Side-chain edits to a nanobody against an mRNA interferase

The nanobody covered a surface of β-strands, adjoining loops and a small helical patch on its target, an mRNA interferase from the Terrabacteria group. All structures and binding outcomes described here were computed, and none was measured.

Target sequence: MNVKRGELYYADLSDGVGSEQSGIRPVIIIQNDYGNRYSTTTIVSPLTSSKKKRMPTHILIHSRDELKGNSIALLEQMRTIDKVRLIKKIGELTPEEMKKINKCIKISLNV

Starting nanobody sequence: QLQLQESGPGLVKPSETLSLTCTVSGGEILGVLISSSWIRQPPGKGLEWIGHILFNGRARYNPSLENRVTISVDTSKNQFSLKLSSVTAADTAVYYCARTEYSFVDDSRIDYRGQGTLVTVSS

Predicted structure:
Amino acid sequence: MNVKRGELYYADLSDGVGSEQSGIRPVIIIQNDYGNRYSTTTIVSPLTSSKKKRMPTHILIHSRDELKGNSIALLEQMRTIDKVRLIKKIGELTPEEMKKINKCIKISLNV
Amino acid sequence: QLQLQESGPGLVKPSETLSLTCTVSGGEILGVLISSSWIRQPPGKGLEWIGHILFNGRARYNPSLENRVTISVDTSKNQFSLKLSSVTAADTAVYYCARTEYSFVDDSRIDYRGQGTLVTVSS
């Protein structure tokens, strides 16, 4: 399965614990496309529809394609997953949205 | 109303394969936000997750069982099945099929579970 940075998928995160985003939910592919092409894993940021305390690592993701309603990407909860957890592509982010994602990643990792 | 019903033999001999089927009525068996699962409860013990199967036909299993377990779906019969090979007395349990329906809009889930069926492994 070849995925591209900026694509949206439903993913099986059903084994999360505590405050980790879990269950079947949308994720954004944030790994670089060299890694996406050659690795069995990728790096994702989960989305939530729940209202959250605002943090500088959160970004609003508007509805599109098969993503119904607005949601929030939680870049502080980025994680590596095996591509087998990816269920179905449901959309993708614009380059402008990915610029905002990049800023949130830098904030989360202090880079 | 969505209902789940387990079926299959209640007695299995050691070393043979335990085979159960879950029939789903009142709803579709597959959907991108649907997880179809098998769980069991050995006598005097808690619930143990066996595994689940998703919309894309991929299954994930409890690591302690993964070498012996297969979960599959038959969409034409609206059924999903469990096969557990090489059973021993330790596999005696009440087996349940289960279903989780996720709703991303309100970040919630609905869980369904069958009534359960006792499977005894007897030498």
């Amino acid at each position: 399965m070849n995925v591209k940075r900026g694509e949206l998928y439903y993913a099986d995160l059903s084994d999360g614990v505590g405050s980790e985003q879990s269950g079947i939910r949308p994720v954004i592919i944030i790994q670089n496309d060299y890694g996406n092409r050659y690795s069995t894993t990728t790096i994702v940021s989960p989305l939530t529809s729940s209202k959250k305390k605002r943090m500088p690592t959160h970004i609003l993701i508007h509805s599109r394609d098969e993503l119904k309603g607005n949601s929030i990407a939680l870049l502080e909860q980025m994680r590596t997953i095996d591509k087998v957890r990816l269920i179905k592509k449901i959309g993708e982010l614009t380059p402008e949205e990915m610029k905002k994602i990049n800023k949130c990643i830098k904030i989360s990792l202090n880079v | 109303q969505l209902q789940l019903q387990e079926s299959g033999p209640g007695l299995v001999k050691p070393s043979e394969t335990l085979s159960l089927t879950c029939t789903v009525s009142g709803g579709e068996i597959l959907g991108v936000l649907i997880s179809s699962s098998w769980i069991r409860q050995p006598p005097g013990k808690g619930l143990e997750w066996i595994g689940h199967i998703l919309f894309n036909g991929r299954a994930r299993y409890n690591p302690s069982l993964e070498n012996r377990v297969t979960i599959s779906v038959d969409t034409s019969k609206n059924q999903f099945s469990l096969k557990l090979s090489s059973v021993t007395a330790a596999d005696t349990a009440v087996y349940y099929c289960a279903r989780t329906e996720y709703s991303f809009v309100d970040d919630s889930r609905i869980d369904y579970r069958g009534q359960g069926t006792l499977v005894t492994v007897s030498s």

Residues were numbered sequentially along each chain, without an antibody numbering scheme. Each trial edited the incumbent, the best binder up to that point.

(1) Y102->F removed the hydroxyl from a CDR3 tyrosine that lay against target G23 and I24. The predicted outcome was a loss of affinity, and the starting design stayed. Phenylalanine kept both contacts, although binder F104 lost touch with target L67. The hydroxyl had no evident hydrogen-bond partner on the target, so it may have helped indirectly by positioning the loop.

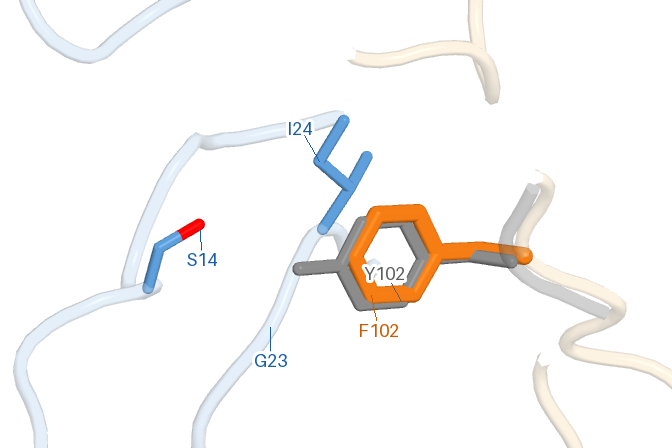
Binder Y102->F is shown beside target S14, G23 and I24, with the old side chain gray, the new one orange and target residues blue. Each close-up shows one of several predicted models, with close polar atoms joined by dashes; the text follows the consensus of the predictions, so the two can differ.

(2) L54->N replaced a CDR2 leucine that rested on target D12 and I87. The edit improved modelled binding and was carried forward. Asparagine still met I87 and added a hydrogen bond to D12. An amide of similar size probably suited the neighbouring carboxylate better than a hydrocarbon did.

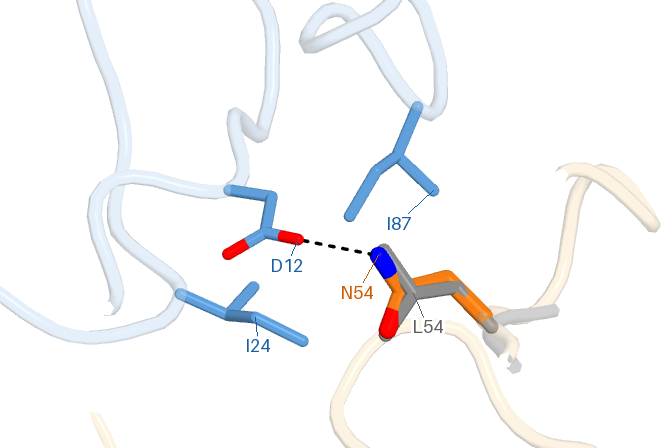
Binder L54->N is shown with target D12, I24 and I87.

(3) F104->Y + V105->D altered two CDR3 residues whose backbones hydrogen-bonded to target S49. The F104 ring also sat among target R25, P26, L47, T48, S49, L67 and S71. The prediction was a large regression from the incumbent, with no reliable binding arrangement. A hydroxyl in an enclosed site or a new charge beside it could have been costly, but the two effects were not separated.

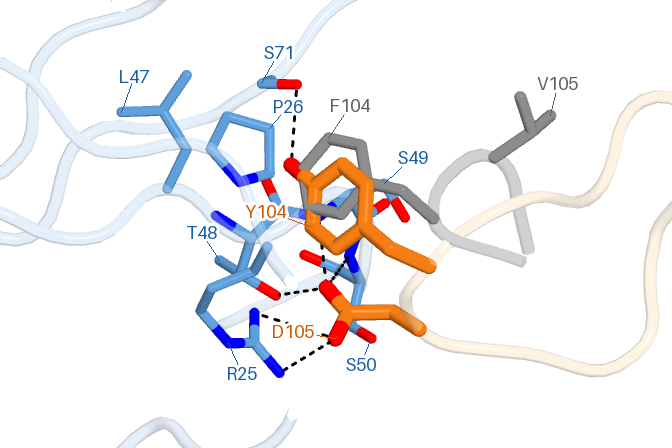
Binder F104->Y + V105->D is shown with target R25, P26, L47 to S50 and S71.

(4) Y102->F was repeated on the binder carrying N54, where the tyrosine still touched target G23 and I24. Predicted affinity fell again, and the edit was dropped. Both contacts survived and no others were lost, so the contacts did not explain the preference for tyrosine.

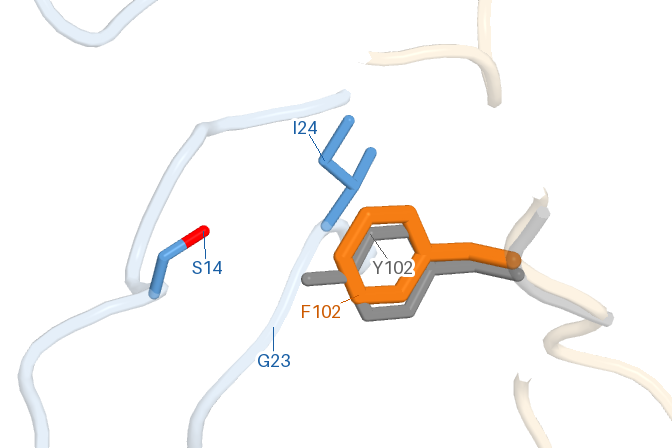
Binder Y102->F is shown near target S14, G23 and I24.

(5) V32->M + Y102->L lengthened a CDR1 side chain touching target Y10 and removed the aromatic ring over target G23 and I24. The pair greatly worsened modelled binding. The nanobody could not be placed with confidence, perhaps because leucine lacked the flat face of tyrosine, although methionine may also have contributed.

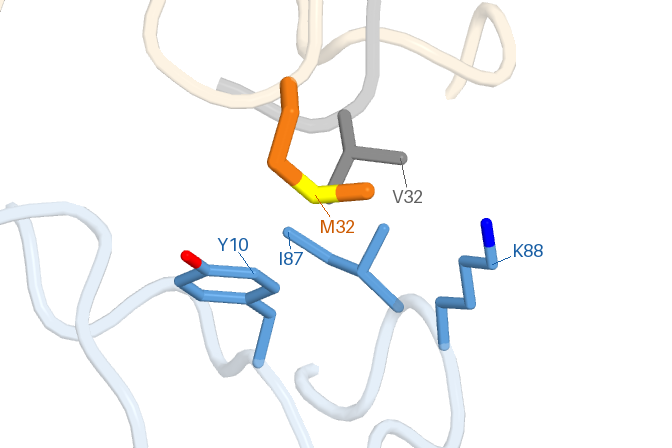
Binder V32->M is shown with target Y10, I87 and K88.

(6) L33->S + S35->I redistributed hydrophobic bulk in CDR1, where L33 leaned on target Y10 and I24 and S35 only grazed I24. The variant was predicted to fall behind the incumbent. I35 settled against I24, but S33 scarcely reached either partner, and binder N54 lost its contacts with target D12 and I87. The added packing apparently did not repay those losses.

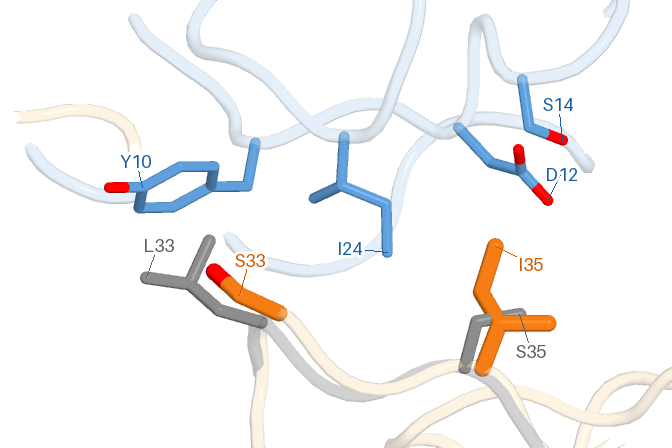
Binder L33->S + S35->I is shown with target Y10, D12, S14 and I24.

(7) L33->M + R60->H + F104->M + D107->L spanned all three CDRs. L33 had touched target Y10 and I24, and F104 had filled the site around target P26 and L47. R60 had formed salt bridges with target D12 and D15, while D107 had paired with target R25 and hydrogen-bonded to target S50. The predicted outcome was a large loss of affinity, without a dependable complex. Removing the ring and salt bridges together probably cost too much, but no single edit could be blamed.

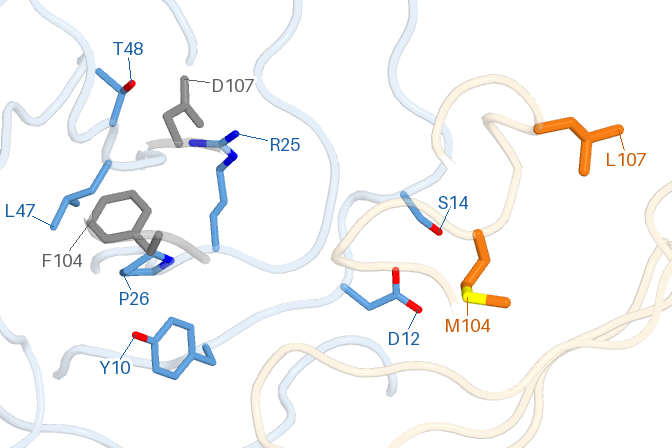
Binder F104->M + D107->L is shown with target residues including R25, P26, L47 and T48, with the variant laid onto the earlier design's pose.

(8) L33->Y + D106->S enlarged the leucine beside target Y10 and I24 and removed a CDR3 charge that only brushed target S49. Computed binding became much worse, and the binder's placement was uncertain. Tyrosine may have been too bulky, or the aspartate may have supported the shape of its loop.

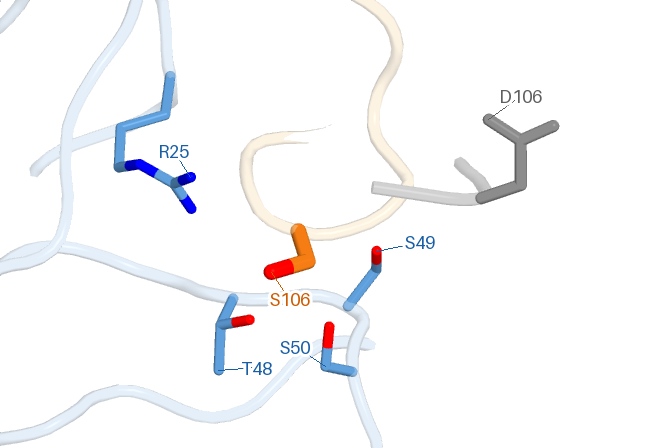
Binder D106->S is shown with target R25 and T48 to S50, with the variant laid onto the earlier design's pose.

(9) L33->F + N54->Y put rings in place of the leucine on target Y10 and I24 and the asparagine on target D12 and I87. The prediction was a steep regression from the incumbent. No trustworthy arrangement emerged, leaving crowding and loss of the amide's hydrogen bond to D12 as possible causes.

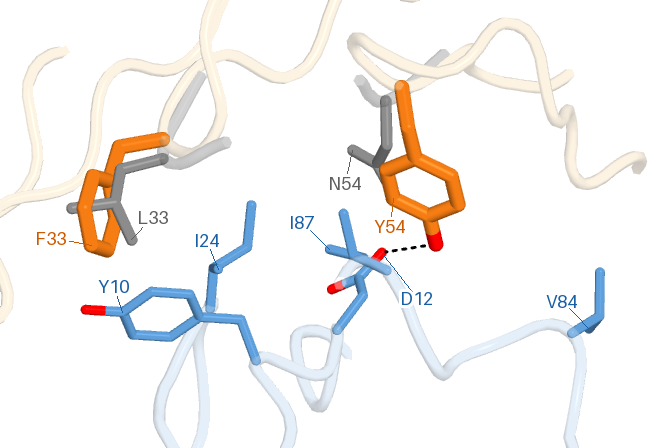
Binder L33->F + N54->Y is shown with target Y10, D12, I24, V84 and I87.

(10) Y102->M exchanged the ring over target G23 and I24 for a flexible thioether. Predicted affinity dropped sharply, and no well-defined complex formed. Because phenylalanine had cost less, the position seemed to favor an aromatic ring, which can lie flat on the backbone exposed at a glycine.

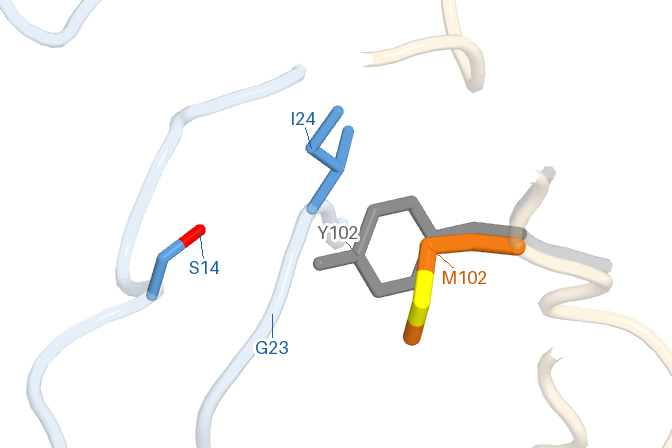
Binder Y102->M is shown with target S14, G23 and I24.

(11) V32->M + Y102->T + F104->Y + D106->L changed the valine on target Y10, the tyrosine on target G23 and I24, the phenylalanine beside target P26 and L47, and the aspartate skimming target S49. Together they severely weakened modelled binding. The contacts could not be resolved, but disturbing both CDR3 aromatics was a plausible cause.

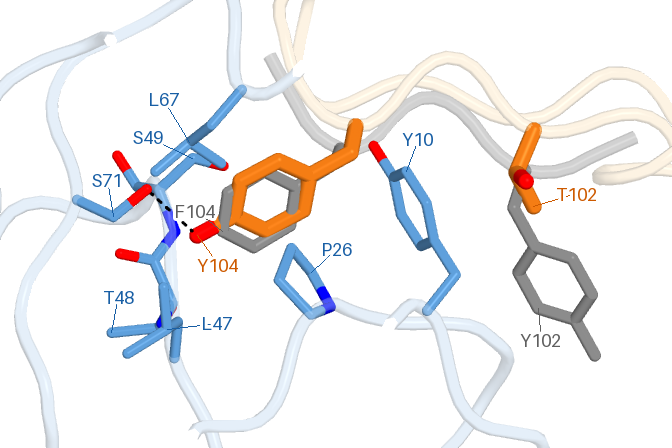
Binder Y102->T + F104->Y is shown with target residues including P26, L47, S49, L67 and S71.

(12) L33->F + V105->T replaced the leucine against target Y10 and I24 and the valine whose backbone bonded to target S49. The variant was predicted to fall far below the incumbent. F33 kept both partners, whereas T105 lost the hydrogen bond and hardly met S49. A shifted CDR3 backbone may have been responsible, although a cost from the larger F33 was not excluded.

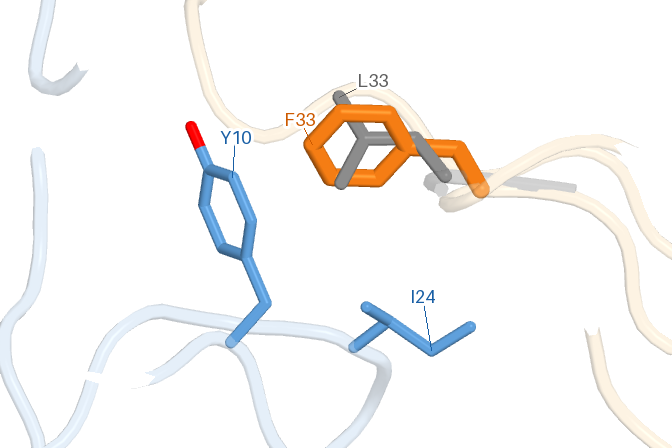
Binder L33->F is shown with target Y10 and I24.

(13) R60->F + D106->T removed two charges. R60 in CDR2 had formed salt bridges with target D12 and D15 but lay near the positive target R85, and D106 had made marginal contact with target S49. The predicted outcome was a gain of affinity, and both edits were kept. F60 rested on target V84 and R85, while T106 remained peripheral. Replacing repulsion with packing may have outweighed the lost salt bridges, though neither edit was tested alone.

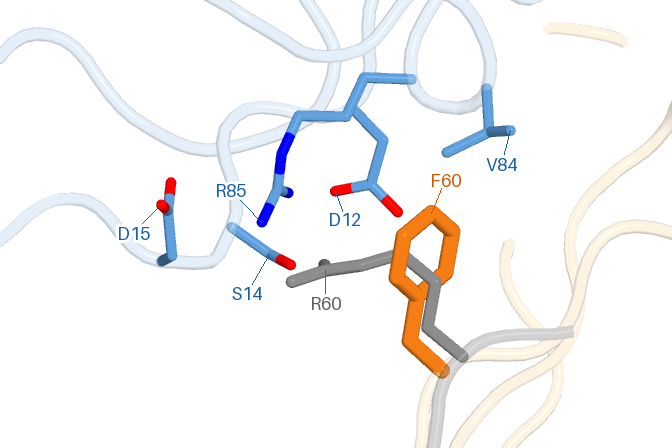
Binder R60->F is shown with target D12, S14, D15, V84 and R85.

(14) F60->R + F104->V restored arginine where the ring met target V84 and R85, and shrank the residue lodged among target P26, L47 to S49, L67 and S71. This greatly worsened predicted binding. R60 paired with target D15 but again faced R85. V104 left the site to touch target K68 and form a backbone hydrogen bond with it, and binder D107 gained a hydrogen bond to target T48. Valine was probably too small to hold the loop in place, and the renewed repulsion may have added to the loss.

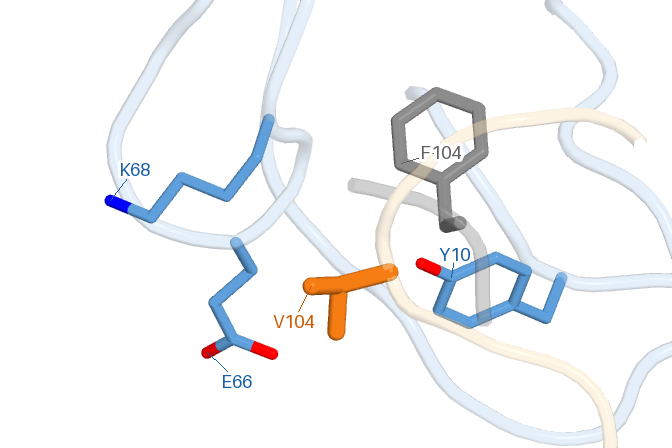
Binder F104->V is shown with target Y10, E66 and K68, with the old binder laid onto the new pose.

(15) E28->P + S35->Q changed two CDR1 residues, the first without steady target contact and the second just reaching target I24. The prediction was an improvement on the incumbent, and both were adopted. Q35 lay against I24 and hydrogen-bonded to target D12 and S14, and binder N54 gained packing against D12. Glutamine's reach and polar tip offered the likeliest explanation, although P28, still without steady contact, might have stiffened the loop.

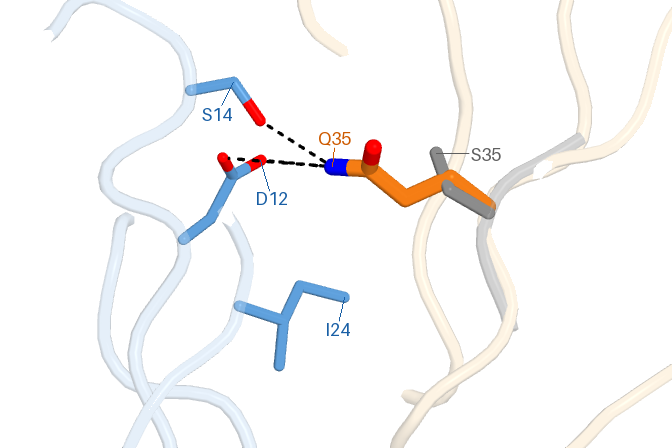
Binder S35->Q is shown with target D12, S14 and I24.

(16) F60->N + D107->E replaced the ring on target V84 and R85 and lengthened the acid bonded to target R25 and S50. The predicted outcome was a large loss of affinity. N60 hydrogen-bonded to target D12, and E107 kept the salt bridge while bonding to target T48 and S49. However, the ring's contacts disappeared, as did the packing of binder N54 against D12. The new hydrogen bonds, which must compete with water, were probably poor compensation.

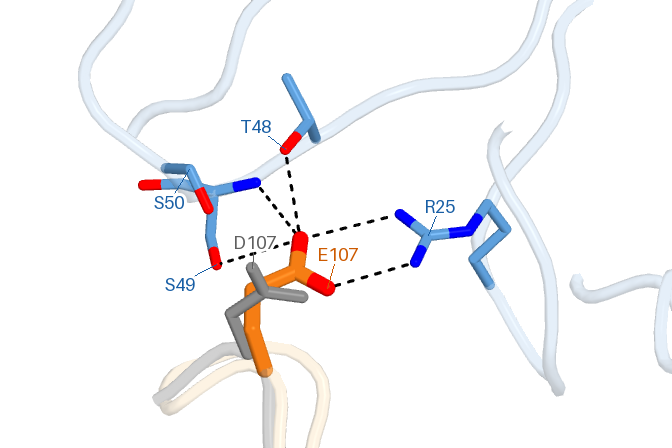
Binder D107->E is shown with target R25, T48, S49 and S50.

(17) R58->S + T100->I + S103->N + V105->L combined one CDR2 edit with three in CDR3. R58 had leaned on target V84, T100 and S103 had no lasting target contact, and V105 had touched target K68 and bonded through its backbone to target S49. The set improved modelled binding and was retained. L105 kept the valine's contacts, S58 only grazed V84, and I100 and N103 gained no steady partners. The contacts did not account for the gain.

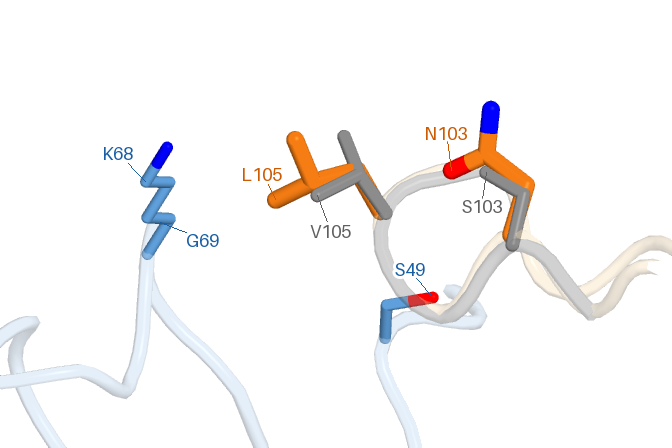
Binder S103->N + V105->L is shown with target S49, K68 and G69.

The best design came from trial 17 and was predicted to bind far better than the start, with a confidently modelled interface. It carried E28->P + S35->Q + L54->N + R58->S + R60->F + T100->I + S103->N + V105->L + D106->T.

Final nanobody sequence: QLQLQESGPGLVKPSETLSLTCTVSGGPILGVLIQSSWIRQPPGKGLEWIGHINFNGSAFYNPSLENRVTISVDTSKNQFSLKLSSVTAADTAVYYCARIEYNFLTDSRIDYRGQGTLVTVSS

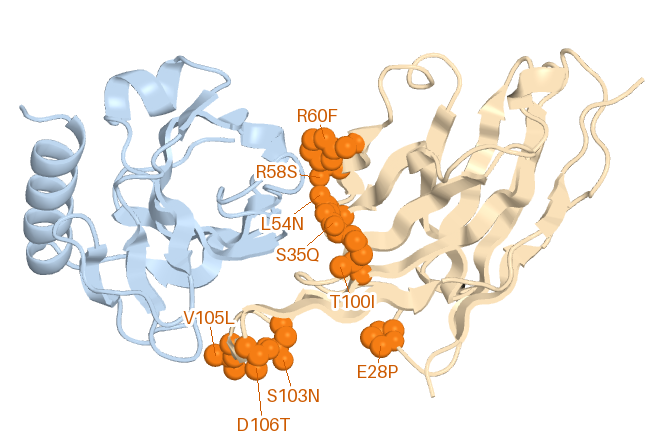
The final complex is shown with the target pale blue, the binder pale orange and side chains that differ from the start as orange spheres.

In CDR3, the predictions favored tyrosine at 102 over target G23 and I24, and phenylalanine at 104 in the site lined by target P26, L47 and L67. Beside them, the best designs kept an aliphatic residue at 105, its backbone bonded to target S49, and aspartate at 107 paired with target R25. Around target D12, they favored neutral hydrogen-bonding side chains, with binder Q35 and N54 joining H52. Nonpolar packing flanked this cluster: binder V32 and L33 met target Y10, binder F55 met target I87, and binder F60 met target V84 and R85.

The predictions argued most directly against replacing binder Y102. They also disfavored replacing binder L33, F104 or D107, or placing polar or charged side chains at binder positions 60 and 105, although that evidence came only from combined edits.